The target was a CoA-binding domain-containing protein with this sequence: MILADLGERRALLARSTSIAMVGASNDPLRPSYTVFSFLRTAGAFTVTPINPKLEEIDGIRAFASLTEYARVHGAPDIVDVFRNPASVLPIVDESIAIGARAIWFQYGVINDEAIERADAAGLDVVVDRCIKVEIARFTGGLATAGLNSGIISSRRTGVR

The starting design was a 72-residue minibinder: WQEEMRRFFRELARRFPGDPAALHRAFREFLEREKERMRRRSGGSAEGSDRIWRFDQMMRFLFHEVLLELSQ

Predicted structure:
């Protein structure tokens, strides 16, 4: 199901523990590193980097693929995606195959075919949102973030 | 350069107190204008397109981080 509403995304985060981050980076200038570091220190999540070019990030073992991740850890609750939108279909196919509960496309990662395929396979889908921003809404800035979220009415809320 | 962009987004947010819709509209207009300039320079190459989506992601990330900062 495409989780267009704040309450739906909150419920997903509340029931989730394991996050596999595809496109995780050790470059502190990339948004994926900031989000990775945040999730590690937030305390509620176990975040694992997925990047074929890295063996680890900040002491956390990286896996070359979601398939390799799943051999060790089983199905993740959330696959968090920091990849060029043109390249996400194989990631969706792997997420389905390993039994992931949800796929989260970060800011700017918008591929309508990938969204439709994940939704049709029964995954919960979040599109064009930052998981760090959503968690911060629920813990520290919820009232203000809720105003911002509810007022982003000029954004399309359909398949994005 | 990231700190310069954060400063710009803080100033942008100050222009629209109590009007988040106008703020987000102004941000989107800025973002699309800059992406169009980048498309014109790149000539539509695959490498240029990759740089544009990375720019888009970074700008959205910085903008929303500023909104969180100001909400605290």
């Amino acid at each position: 199901m495409i989780l267009a509403d704040l309450g739906e995304r909150r419920a997903l985060l509340a029931r989730s523990t394991s996050i596999a981050m595809v496109g995780a980076s050790n470059d502190p200038l990339r948004p994926s590193y900031t989000v990775f570091s945040f999730l590690r220190t937030a305390g509620a999540f176990t975040v694992t980097p997925i990047n074929p070019k890295l063996e680890e990030i900040d002491g956390i073992r990286a896996f070359a693929s979601l398939t390799e991740y799943a051999r060790v850890h089983g199905a993740p609750d959330i696959v968090d995606v920091f990849r060029n939108p043109a390249s996400v279909l194989p990631i969706v196919d792997e997420s389905i195959a390993i039994g992931a509960r949800a796929i989260w496309f970060q800011y700017g990662v918008i591929n309508d075919e990938a969204i439709e395929r994940a939704d049709a396979a029964g995954l919960d889908v979040v599109v064009d949102r930052c998981i760090k921003v959503e968690i911060a809404r629920f813990t520290g800035g919820l009232a203000t973030a809720g105003l911002n979220s509810g007022i982003i009415s000029s954004r399309r809320t359909g398949v994005r | 350069w990231q700190e310069e962009m954060r400063r710009f987004f803080r100033e942008l947010a100050r222009r629209f107190p109590g009007d988040p819709a106008a703020l987000h509209r102004a941000f989107r207009e800025f973002l699309e204008r800059e992406k169009e300039r980048m498309r014109r320079r790149s000539g539509g190459s695959a490498e240029g397109s990759d740089r544009i989506w990375r720019f888009d992601q970074m700008m959205r990330f910085l903008f929303h981080e500023v909104l969180l900062e100001l909400s605290q």

The site combined target loops carrying L29, R30, R83 to P85, Y107 to V109, D128 and C130 with the strand residue F82 and the helical residues P31, T34, K132, V133 and A136. The binder met it mainly through its third helix, where every replacement lay unless noted otherwise. Each candidate was made from and compared with the incumbent, the best design up to that point. All structures and binding effects described here were predicted by a model, and none was measured experimentally.

## Candidate 1: F61V and L67A

Together, F61V and L67A were predicted to be damaging. Binder F61 had rested against target P31, T34 and C130. The smaller valine kept C130 and reached Y107, but left P31 and T34 as the binder shifted. Position 67 made no consistent target contact either way. Loss of the ring was a plausible cause, although an effect of L67A on the binder's own fold could not be excluded.

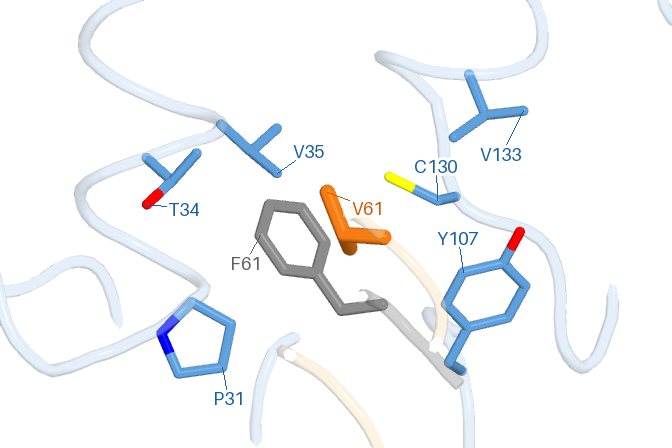
F61V near target P31, T34, Y107 and C130, with the old side chain gray, the new one orange and target residues blue. Each close-up shows one of several predicted models, with close polar atoms joined by dashes; only those that persist from model to model count as bonds in the text.

## Candidate 2: W53Y

W53Y was predicted to be advantageous and was carried forward. Tryptophan had lain against target F82, R83, N84 and P85. Tyrosine traded F82 for V109 and formed a hydrogen bond to the R83 backbone. In the adjusted pose, binder S49 hydrogen-bonded to target N84, and binder R60 reached target G108. The smaller ring probably let the helix settle better against these loops.

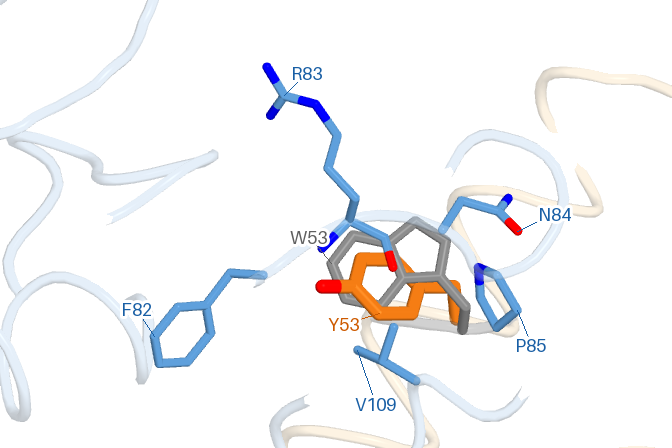
W53Y beside target F82 to P85 and V109, with the old binder laid onto the new pose.

## Candidate 3: Y53E and D56A

The pair Y53E and D56A was predicted to be severely damaging. Binder Y53 had covered target R83 to P85 and V109, while D56 only grazed target G108. The candidate could not be placed reliably, so its new contacts were unknown. A carboxylate was presumably a poor substitute for a packed ring, but D56A may also have contributed.

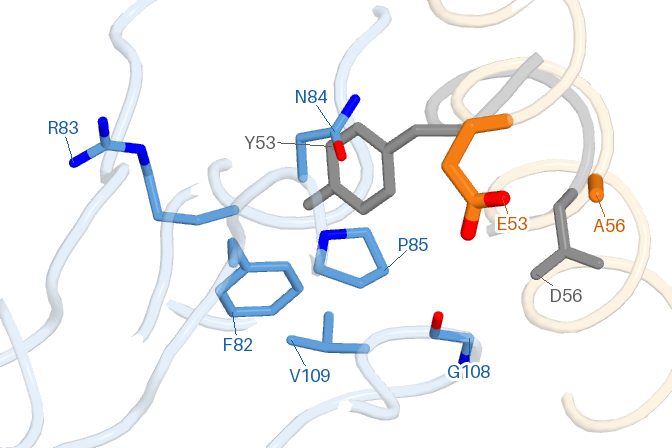
Y53E and D56A with target F82 to P85, G108 and V109.

## Candidate 4: Y53H and R60L

Combining Y53H with R60L was strongly damaging in the prediction. Histidine retained target N84 and P85 but lost R83 and V109. Leucine still touched target Y107, but gave up arginine's contact with G108 and its salt bridge to D128. Both positions engaged less of the target, and either could have caused the decline.

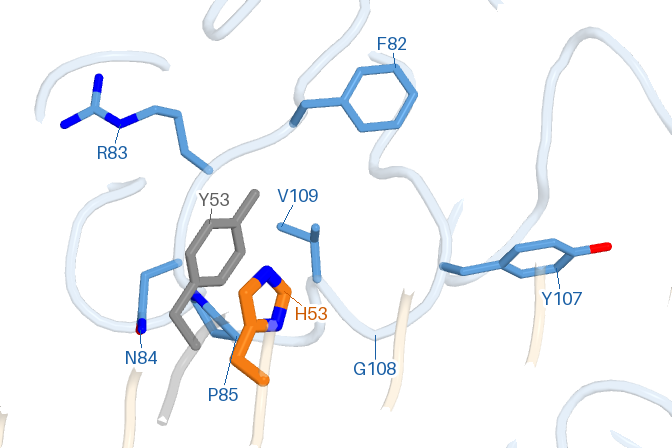
Y53H among target F82 to P85 and Y107 to V109.

## Candidate 5: R54E and F61L

R54E with F61L was predicted to be damaging. Binder R54 had placed a positive charge near target R30, and glutamate turned that pairing into a salt bridge. Leucine, however, kept only target T34, where F61 in the incumbent also touched P31, Y107 and C130. The lost packing may have outweighed the improved charge match.

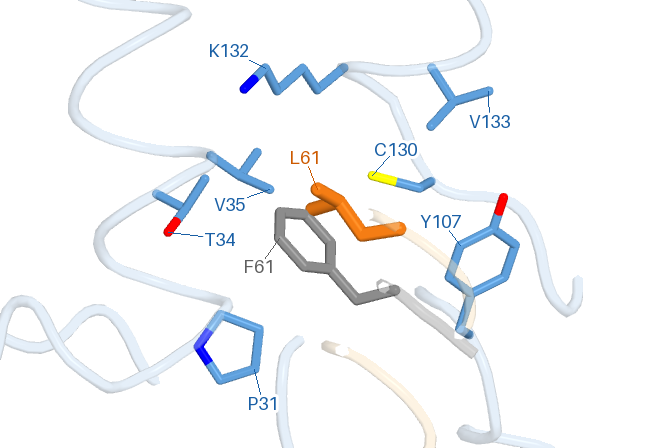
F61L near target P31, T34, Y107 and C130.

## Candidate 6: S71A

S71A was predicted to be tolerated, and the incumbent stayed. Near the binder's C terminus, serine had only brushed target S153, and alanine made similarly faint contact with I152, S154 and R155. The hydroxyl apparently contributed little.

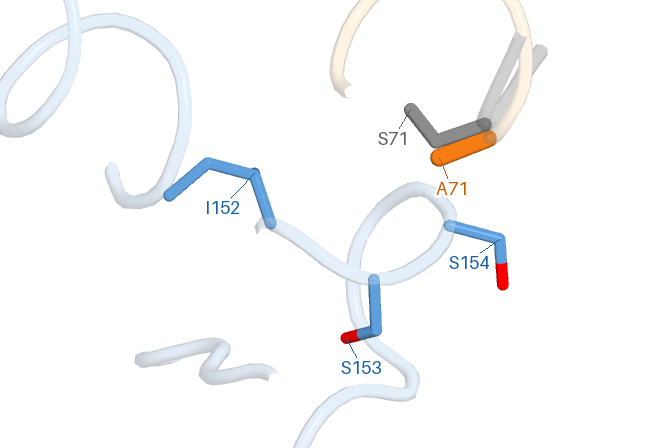
S71A beside target I152, S153 and S154.

## Candidate 7: D50K and L68F

The replacements D50K and L68F were predicted to be highly damaging. Lysine lost the hydrogen bond that aspartate had made to target N84, and neighbouring binder S49 lost its own. Phenylalanine pressed more fully on target A136 than leucine had. Disruption around N84 seemed the likelier cause, though the bulkier ring could also have displaced the helix.

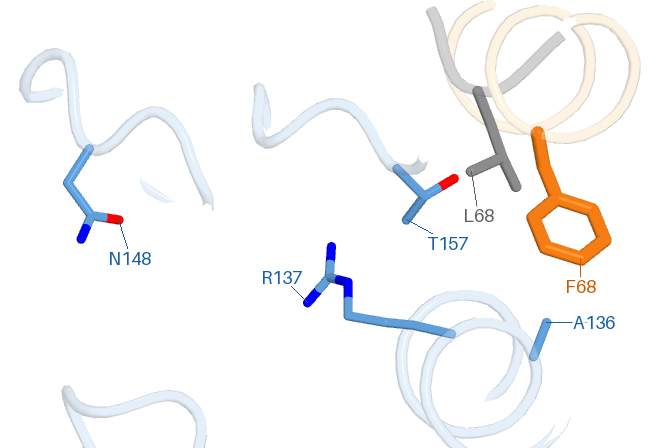
L68F with target A136, R137, N148 and T157.

## Candidate 8: D56R

On its own, D56R was predicted to be severely damaging. Aspartate had scarcely touched target G108, and arginine found no lasting partner, so direct contacts did not explain the size of the effect. The binder shifted, separating its S49 from target N84 and its R60 from target G108. Adding positive charge to an already arginine-rich helix may have disturbed its seating.

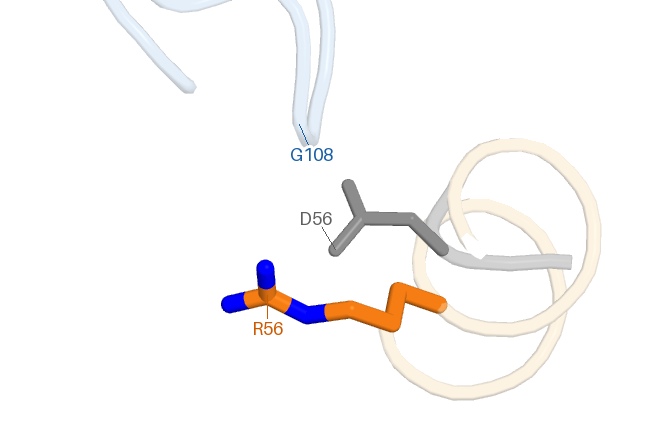
D56R beside target G108.

## Candidate 9: Y53L

The prediction for Y53L was that it would be damaging. Leucine touched only target G108, abandoning tyrosine's contacts with R83, N84, P85 and V109, including the backbone hydrogen bond. This single replacement suggested that hydrophobicity alone was insufficient and that these loops favored a broad, flat ring.

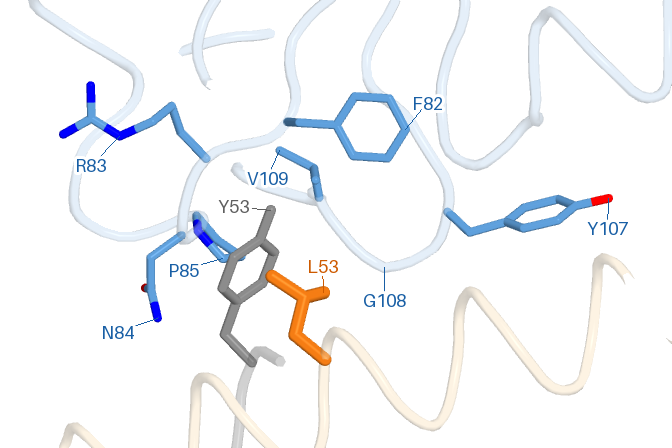
Y53L among target F82 to P85 and Y107 to V109.

## Candidate 10: D50G

D50G was predicted to be damaging. Removing the side chain removed its hydrogen bond to target N84, and the bond from binder S49 disappeared too. The result supported a role for polar contact with N84, although glycine may also have loosened the helix.

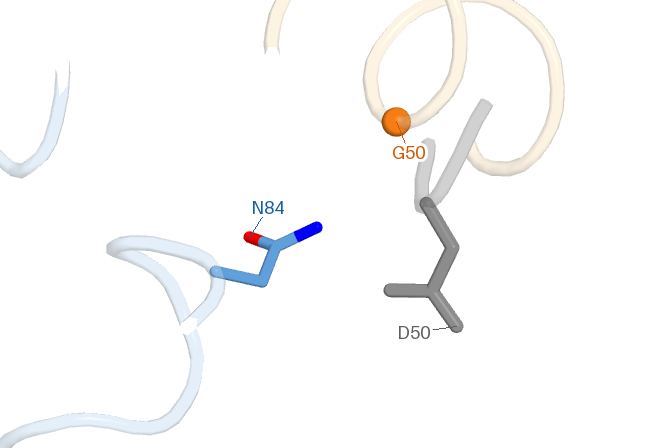
D50G beside target N84.

## Candidate 11: Q57N and R60Q

Q57N and R60Q together were predicted to be advantageous, and both joined W53Y in the new incumbent. The shorter asparagine stopped packing against target Y107 but preserved the hydrogen bond to its backbone and the contact with F82. Glutamine at binder position 60 stayed against target Y107 and exchanged the D128 salt bridge for a hydrogen bond.

Meanwhile, binder Y53 gained target F82 and G108. The shorter side chains may have allowed a closer fit, even though binder D56 now approached the like charge of target D128. Neither replacement could be credited separately.

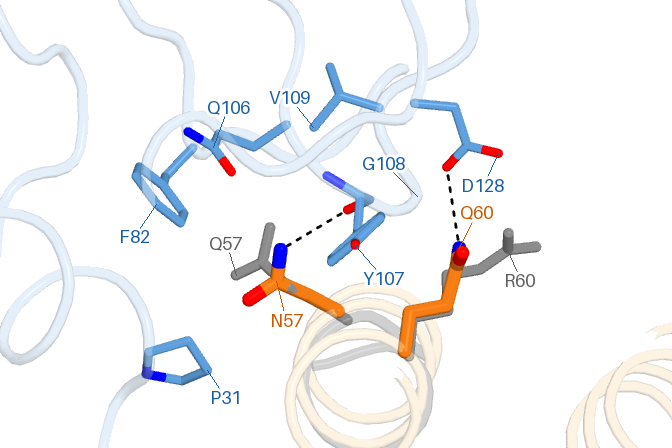
Q57N and R60Q near target F82, Y107, G108 and D128.

## Candidate 12: Y53W and F61M

Pairing Y53W with F61M was predicted to be damaging. Tryptophan retained most of tyrosine's packing but lost target G108 and the hydrogen bond to R83. Methionine held target P31 while releasing T34 and C130. Both changes resembled earlier unfavorable choices at these positions, so both may have contributed.

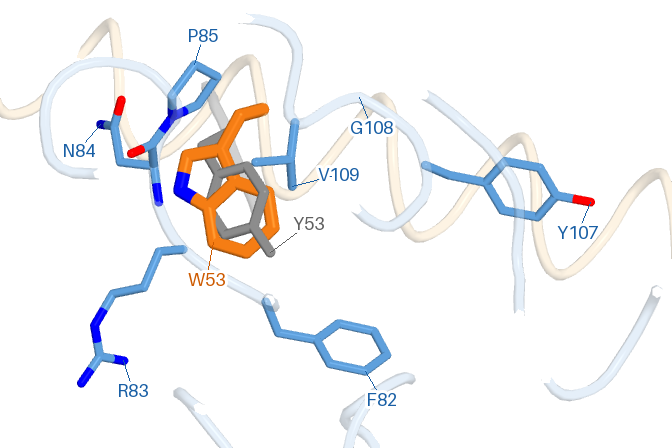
Y53W among target F82 to P85 and Y107 to V109.

## Candidate 13: D56G and F61I

With D56G and F61I, the predicted effect was damaging. Glycine removed the like-charge pairing with target D128, and isoleucine exchanged target T34 for Y107. Elsewhere, binder Q60 and Q2 lost their hydrogen bonds to target D128 and L29, respectively. Any electrostatic relief was apparently outweighed by the missing ring, a more flexible helix, or both.

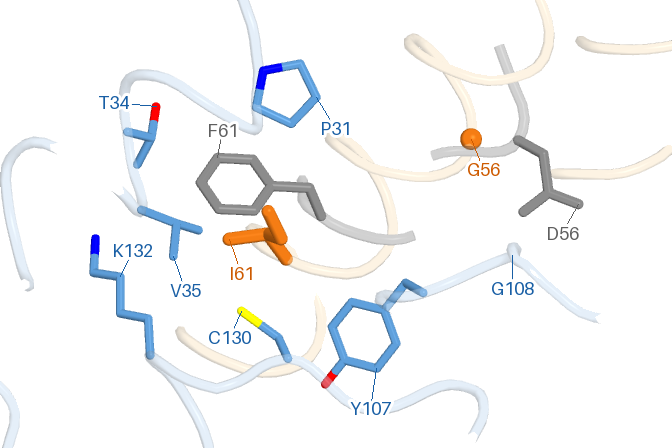
F61I and D56G with target P31, T34, Y107, G108 and C130.

## Candidate 14: Q2M and M58F

Q2M, in the first helix, and M58F were predicted to be tolerated, leaving the incumbent in place. Methionine could not keep glutamine's hydrogen bond to the target L29 backbone, while phenylalanine rested on target P31 as M58 had. Binder R28 gained a salt bridge to target D128, and binder N57 left target F82. These changes were probably minor or offset one another.

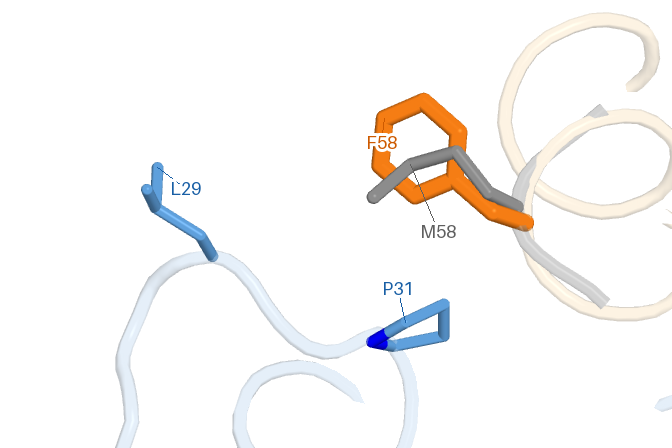
M58F near target L29 and P31, with the old binder laid onto the new pose.

## Candidate 15: P20D

In the second helix, P20D was predicted to be neutral and was not retained. Neither proline nor aspartate made sustained contact with the target, consistent with a position outside the interface.

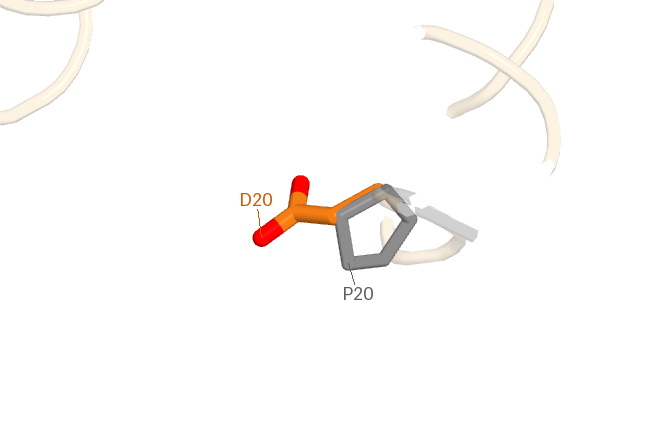
P20D, with no target residue near enough to be drawn.

## Candidate 16: Y53F and E65I

Y53F with E65I was predicted to be tolerated, and the incumbent remained. Phenylalanine preserved all of tyrosine's packing without the hydrogen bond to target R83. Isoleucine lost the salt bridge to target K132 and only skimmed K132 and V133. The ring at binder position 53 therefore seemed more important than its hydroxyl, although the separation of binder D56 from target D128 may have masked a cost.

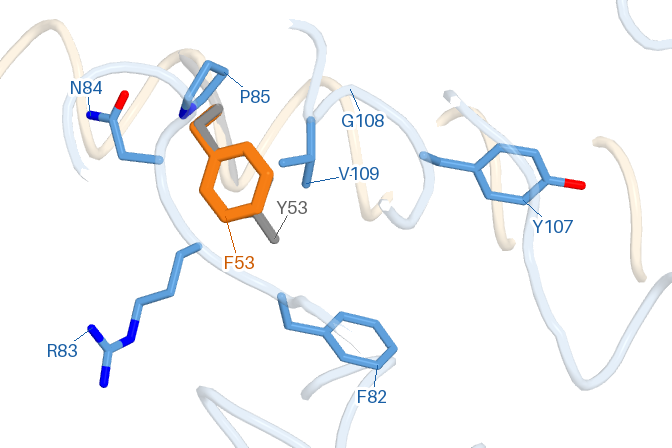
Y53F among target F82 to P85 and Y107 to V109, with the old binder laid onto the new pose.

## Candidate 17: S71A

Applied to the newer incumbent, S71A was again predicted to be neutral and was not kept. Serine had no consistent target contact, and alanine merely grazed target G141, L142 and A145, suggesting that the position remained peripheral.

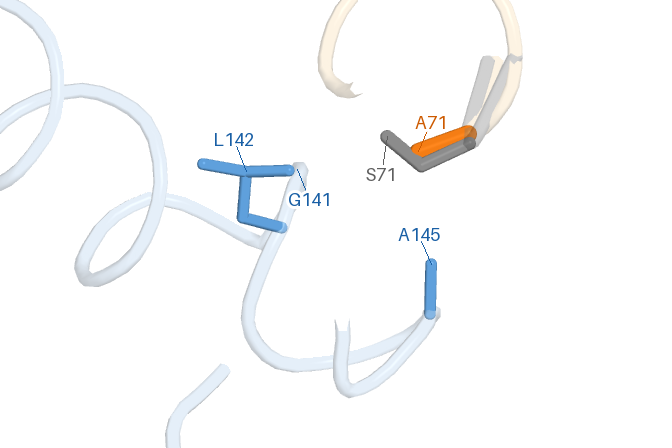
S71A near target G141, L142 and A145, with the old binder laid onto the new pose.

## What the predictions favored

The best design was candidate 11, carrying W53Y, Q57N and R60Q, which together were predicted to be strongly advantageous over the start: WQEEMRRFFRELARRFPGDPAALHRAFREFLEREKERMRRRSGGSAEGSDRIYRFDNMMQFLFHEVLLELSQ

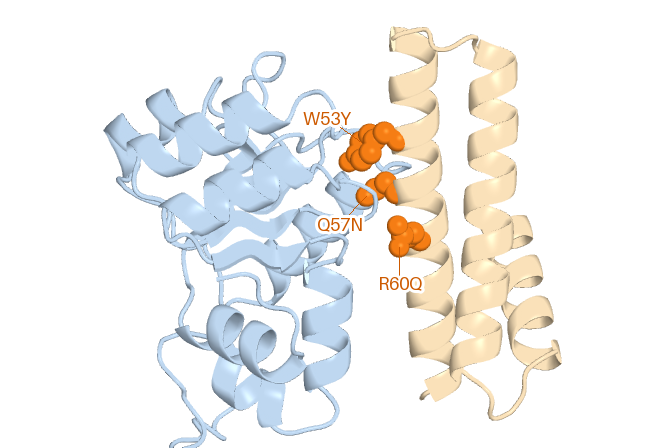
The final complex, with the target pale blue, the binder pale orange and the side chains from W53Y, Q57N and R60Q as orange spheres.

The predictions favored a helix presenting two aromatic rings. At binder position 53, tyrosine fitted against target F82 to P85, G108 and V109. Phenylalanine appeared acceptable there, whereas leucine and tryptophan fared worse. At binder position 61, phenylalanine covered target P31, T34 and C130. Every candidate that replaced it declined, though each also carried another replacement.

Around these rings, the favored side chains were polar: binder S49 and D50 toward target N84, and the amides N57 and Q60, tested as a pair, toward the target Y107 backbone and D128. Binder M58, H64 and L68 supplied further packing, while positions 2, 20, 58, 65 and 71 tolerated the replacements tried.

The predictions argued against shrinking either ring to an aliphatic side chain, and against replacing the aspartates at binder positions 50 and 56 with glycine or a positive charge. Overall, they appeared to favor close aromatic packing and well-placed hydrogen bonds over additional salt bridges.